Q: What are the target and the starting design?

A: The target is a bacterial steroid Delta-isomerase: MPTSADMKAVMTRYAALVSAGDAEAVVALYADNATIEDPVGAPIQSGREAIVKFYQGACASGVKIKVLSGPYGSFGNSAAMTAEVLVDVPGQGPTRIELIEVMEFDAQGKISAMRAYWAQEDMKPA

The starting design is a 91-residue minibinder: MTEEQKEVLRALRVIKEKLLRIKRNKDYNAKKEVRALRFLLYIYASMIYYQYPDDPNAEELFAEFEEALELAEEVFEEIADADDDDDDDDD

Every structure and binding outcome discussed here comes from computer prediction, not measurement.

Q: How does the binder sit?

A: Its first two helices face the target. On helix 1, E4 and E7 form backbone hydrogen bonds with target Q120 and Q92, respectively, while V14 and K18 rest against the target loop around P90. On helix 2, A36 meets target A60 and S61, F39 lies across target F54, G57 and A58, and I43 and M47 lean on target W118. Binder R38 sits near the similarly charged target K53.

Q: What does the binder edit A11→S do?

A: This variant is predicted to bind more tightly. On helix 1, alanine only grazes target V89, P90 and Q92. Serine adds a hydroxyl that hydrogen-bonds to the target's P90 backbone and Q92, so a small polar group seems to suit this loop. Binder R35 also gains a hydrogen bond to target Q56. The variant becomes the current lead.

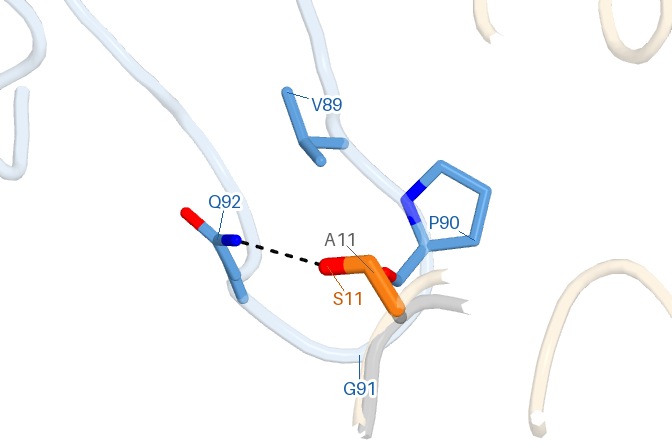
A11→S beside target V89, P90, G91 and Q92, with the old side chain gray, the new one orange and target residues blue. In every panel, a dashed line is a polar contact in that particular model; the text counts only contacts that most of the models share.

Q: And R10→K, next door?

A: It ranks about level with the current lead. Arginine only brushes target G91, whereas lysine settles against it and hydrogen-bonds to its backbone. The extra contact brings no evident benefit, and R10 stays.

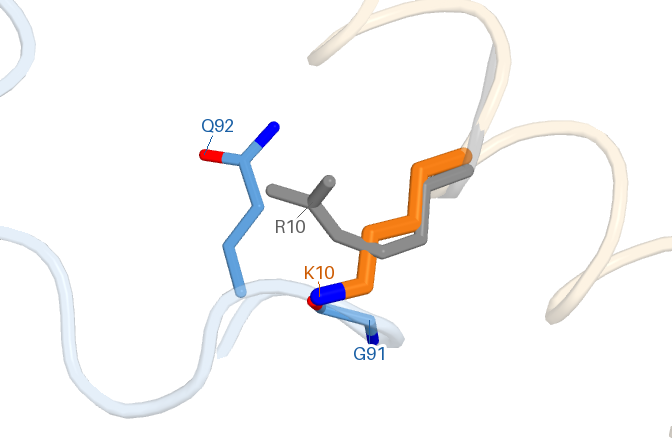
R10→K near target G91 and Q92.

Q: How does E4→S + K18→T fare?

A: The pair is expected to make a weaker binder. Both edits shorten helix 1 side chains. Serine keeps the backbone hydrogen bond to target Q120 but loses glutamate's snug fit against it, and threonine gives up lysine's contact with target P90. Either loss could be responsible, and neither edit is kept.

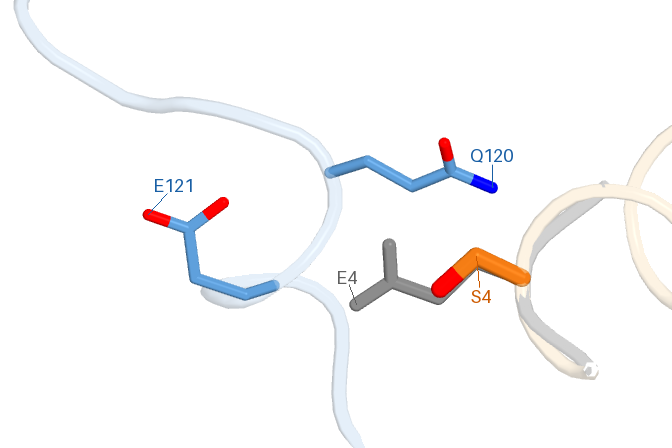
E4→S near target Q120 and E121.

Q: What about E17→R + L40→I?

A: This variant ranks higher and becomes the current lead. Position 17, on helix 1, reverses charge but has no lasting target contact either way. On helix 2, isoleucine rests against target P90 just as leucine does, and binder R38 eases away from target K53. The contacts offer no clear explanation, and neither edit can take the credit alone.

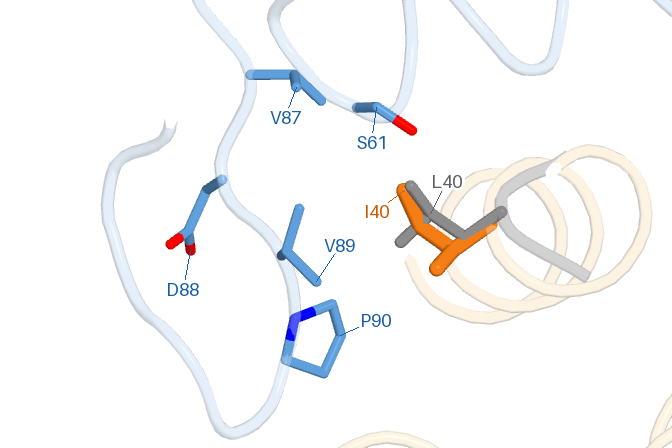
L40→I with target S61 and the stretch from V87 to P90.

Q: What happens with R10→K + E78→L?

A: Predicted binding is essentially unchanged. In this background R10 has no stable target contact, and lysine merely skims target G91. Position 78, on helix 3, stays clear of the target as glutamate or leucine. Neither edit is carried forward.

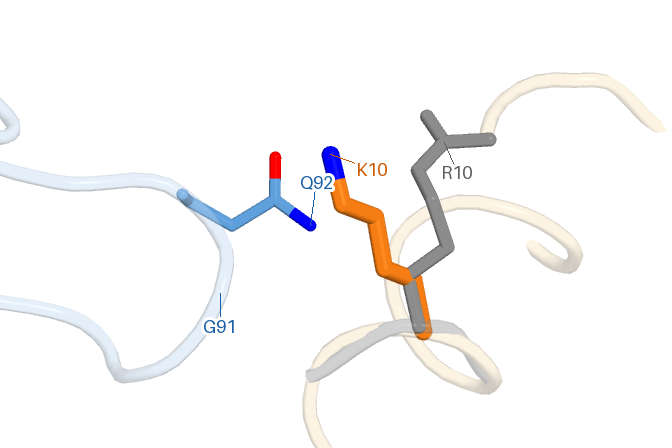
R10→K beside target G91 and Q92.

Q: And E4→Q + R38→E?

A: The ranking is much the same. Glutamine, uncharged but similar in size to glutamate, preserves both the fit and the backbone hydrogen bond at target Q120. On helix 2, E38 removes a positive charge near target K53 yet hardly reaches that residue, and binder R35 now lies close to it, perhaps replacing one repulsion with another. Binder F39 and I40 add contacts with target V63 and V89, respectively, to no net advantage. The current lead stands.

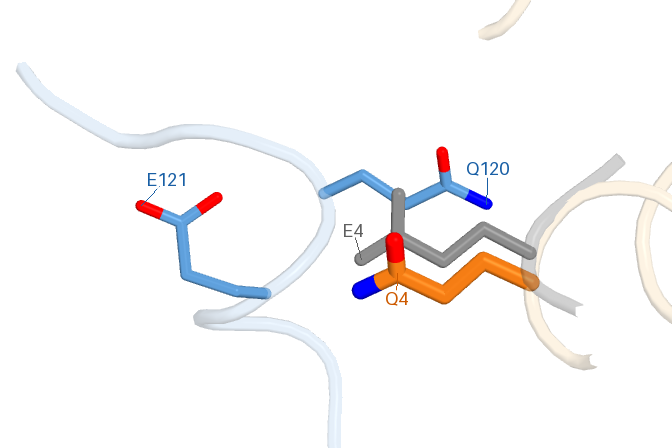
E4→Q beside target Q120 and E121.

Q: What comes of V8→I + I43→M + Y52→H?

A: Together they are expected to give a stronger binder. On helix 1, the larger isoleucine presses against target Q120, which valine only grazes. On helix 2, flexible methionine keeps isoleucine's contact with target W118. In a binder loop, histidine loses tyrosine's hydrogen bond to target Q120. Meanwhile binder Y44 trades a hydrogen bond to target Q92 for contact with target V89. Better nonpolar fit may outweigh the lost bonds, though the edits cannot be judged separately. All three enter the current lead.

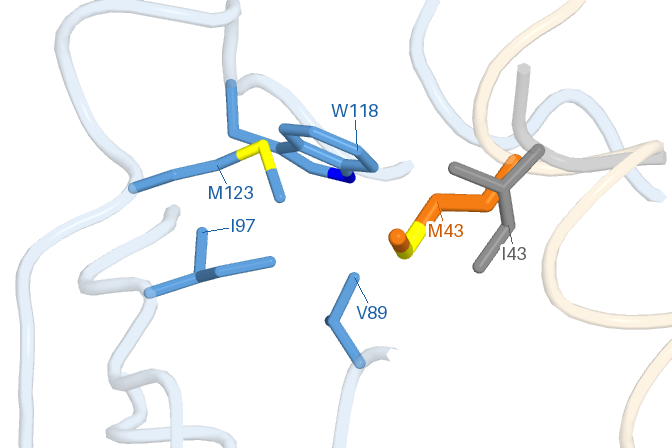
I43→M among target V89, I97, W118 and M123.

Q: How about A36→L + F39→Y, both on helix 2?

A: That variant is predicted to bind far more weakly. Alanine sits close against target A60 and S61, with a backbone hydrogen bond to S61. Leucine reaches on to target P90 but loses that bond. Tyrosine keeps most of phenylalanine's contacts, though not the one with target S61. Extra bulk at 36 may push the helices apart, or the new hydroxyl may suit this largely nonpolar patch poorly. Both edits are dropped.

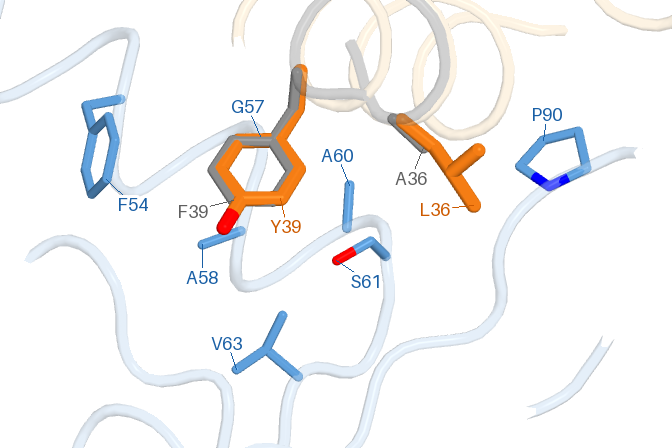
A36→L + F39→Y against target F54, G57, A58, A60, S61, V63 and P90.

Q: What does R38→L do on its own?

A: It leaves the ranking about where it is. Leucine removes the like-charge pairing with target K53, but also arginine's physical contact with it. The two effects may cancel, or both may be minor. R38 remains.

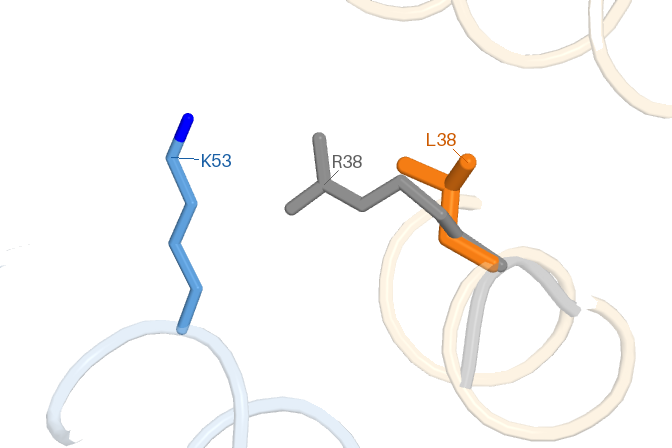
R38→L near target K53.

Q: And E7→Q + F39→M?

A: This one ranks lower. On helix 1, glutamine still touches target Q92, but the backbone hydrogen bond disappears. Methionine keeps target G57 and A58 while losing F54, S61 and V63, suggesting that a slim chain cannot cover what a flat ring does. Either edit could contribute, and the current lead is unchanged.

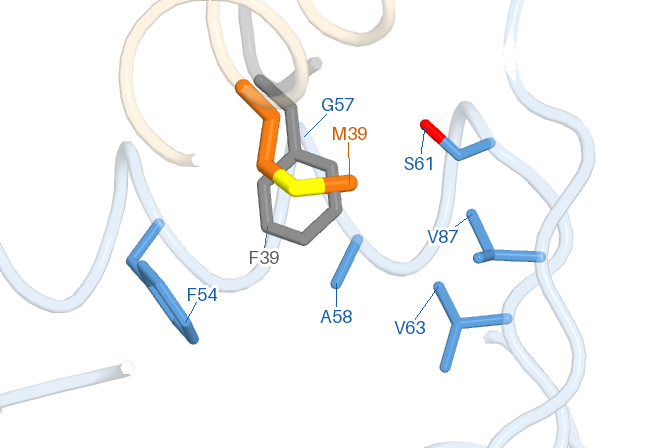
F39→M facing target F54, G57, A58, S61 and V63.

Q: What is the outcome for I8→V + F39→W?

A: A weaker binder is expected. Going back to valine loosens the contact with target Q120. Tryptophan hydrogen-bonds to the backbone of target F54 but loses target V63. Elsewhere, binder E4 and S11 lose hydrogen bonds to target Q120 and Q92, and binder M47 leaves target W118. The bigger ring may shift the whole binder, although valine could share the blame. Neither is adopted.

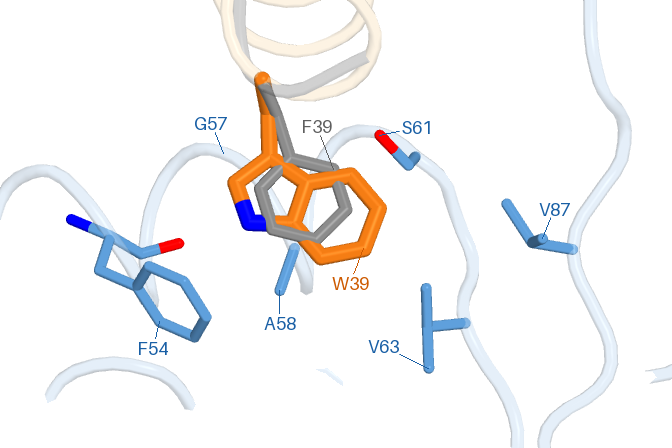
F39→W facing target F54, G57, A58, S61 and V63.

Q: How does R10→M + I15→W on helix 1 compare?

A: Binding is predicted to be weaker. Methionine lacks the contact that R10 makes with target G91 in the current lead. Tryptophan extends isoleucine's contact with target P90 to V89 and hydrogen-bonds to the P90 backbone. However, binder E4 and E7 lose their backbone hydrogen bonds, and binder I8 parts from target Q120. Local gains may come at the cost of seating the start of the helix. The pair is set aside.

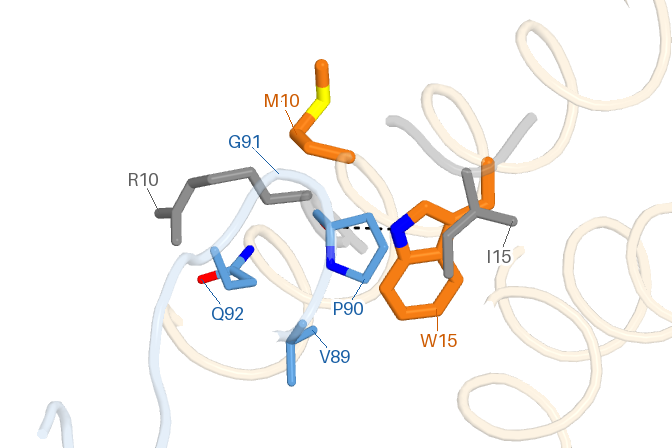
R10→M + I15→W along target V89, P90, G91 and Q92.

Q: What about Y44→L + E74→L?

A: The variant is predicted to bind more tightly and becomes the current lead. On helix 2, leucine gives up tyrosine's contact with target V89, while position 74 on helix 3 is away from the target before and after. Binder Y49 gains contact with target P43, and binder E7 loosens from target Q92. These contacts do not readily explain the gain. Leucine favors helices, so an effect on the binder's own fold is possible.

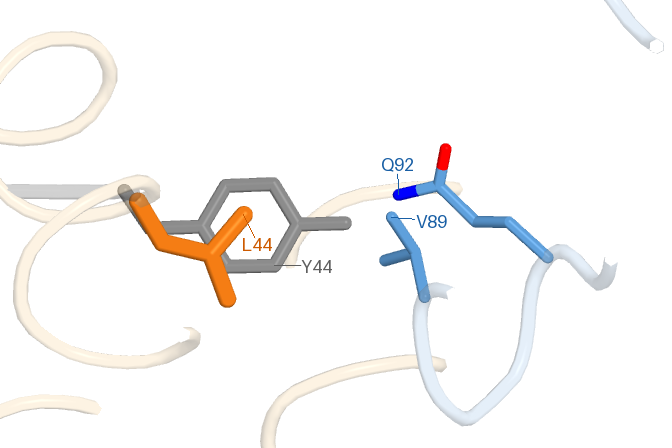
Y44→L near target V89 and Q92.

Q: And S46→T + D91→N?

A: There is no real change in rank. On helix 2, threonine meets target P39 and A42 just as serine does, and binder position 91, at the tail, stays off the target. Binder Y50 gains a hydrogen bond to the target G41 backbone, while binder Y49 loses target P43. Neither edit is retained.

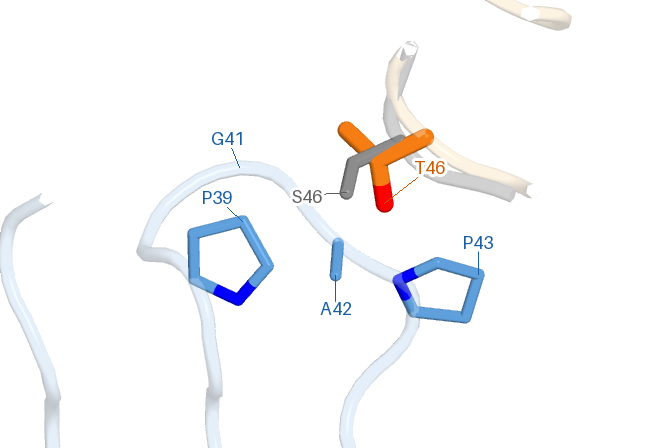
S46→T beside target P39, G41, A42 and P43.

Q: What does E7→Y + F39→P give?

A: It ranks far lower. Tyrosine contacts target Q92 and M123 and forms a backbone hydrogen bond with Q92, where glutamate has only glancing contacts. Proline, though, keeps just target G57 from phenylalanine's patch, and binder R35 loses its hold on target Q56. Proline lacks the backbone NH a helix needs, making it the likelier culprit, though it is not tested alone. Both edits are discarded.

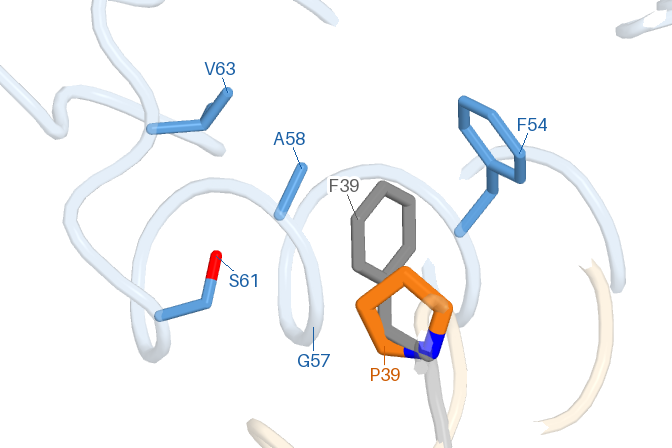
F39→P opposite target F54, G57, A58, S61 and V63.

Q: How does V14→A fare?

A: It is expected to bind about as well as the current lead. Alanine keeps target P90 but loses G91, while binder K18 comes to rest against target P90, possibly compensating. V14 stays.

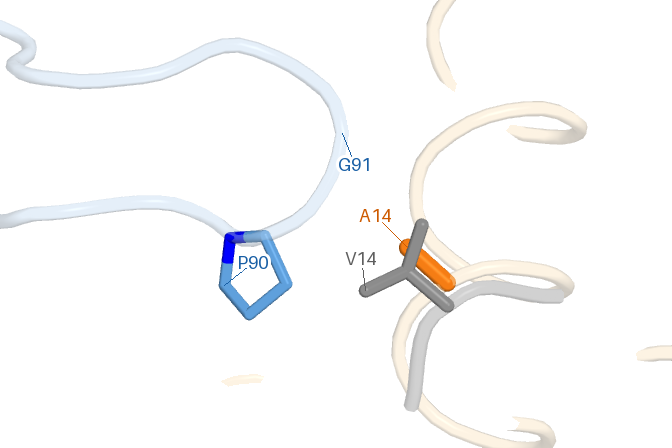
V14→A beside target P90 and G91.

Q: Which design is best overall?

A: The one carrying V8→I + A11→S + E17→R + L40→I + I43→M + Y44→L + Y52→H + E74→L. It ranks far higher than the start, and its interface is predicted with confidence.

Its sequence is: MTEEQKEILRSLRVIKRKLLRIKRNKDYNAKKEVRALRFILYMLASMIYYQHPDDPNAEELFAEFEEALELAELVFEEIADADDDDDDDDD

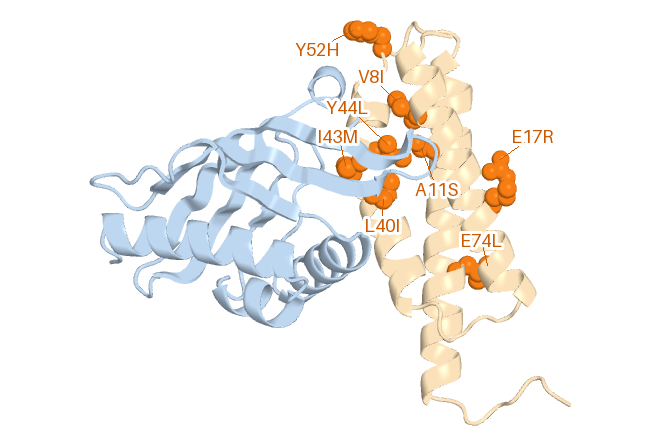
The final complex, with the target pale blue, the binder pale orange and side chains that differ from the start as orange spheres.

Q: What does this target want from a binder?

A: On helix 1, the predictions favor a small hydrogen-bonding side chain at 11, facing target P90 and Q92, the only gain traced to a single edit. They also favor enough reach at 4 and 8 to meet target Q120, with nonpolar residues at 14, 15 and, on helix 2, 40 around target P90.

Along helix 2, they favor a small residue at 36 against target A60 and S61, phenylalanine at 39 across target F54, G57, A58 and V63, and methionines at 43 and 47 by target W118. Every replacement of F39 ranks lower, though always alongside another edit. Binder positions 10, 14, 38 and 46 appear to tolerate the modest changes tried, including removal of the charge at 38.

The predictions argue against proline within helix 2, added bulk at 15, 36 or 39, and shortening 4 and 18 together. A new hydrogen bond is no guarantee of tighter predicted binding, especially when contacts elsewhere are lost.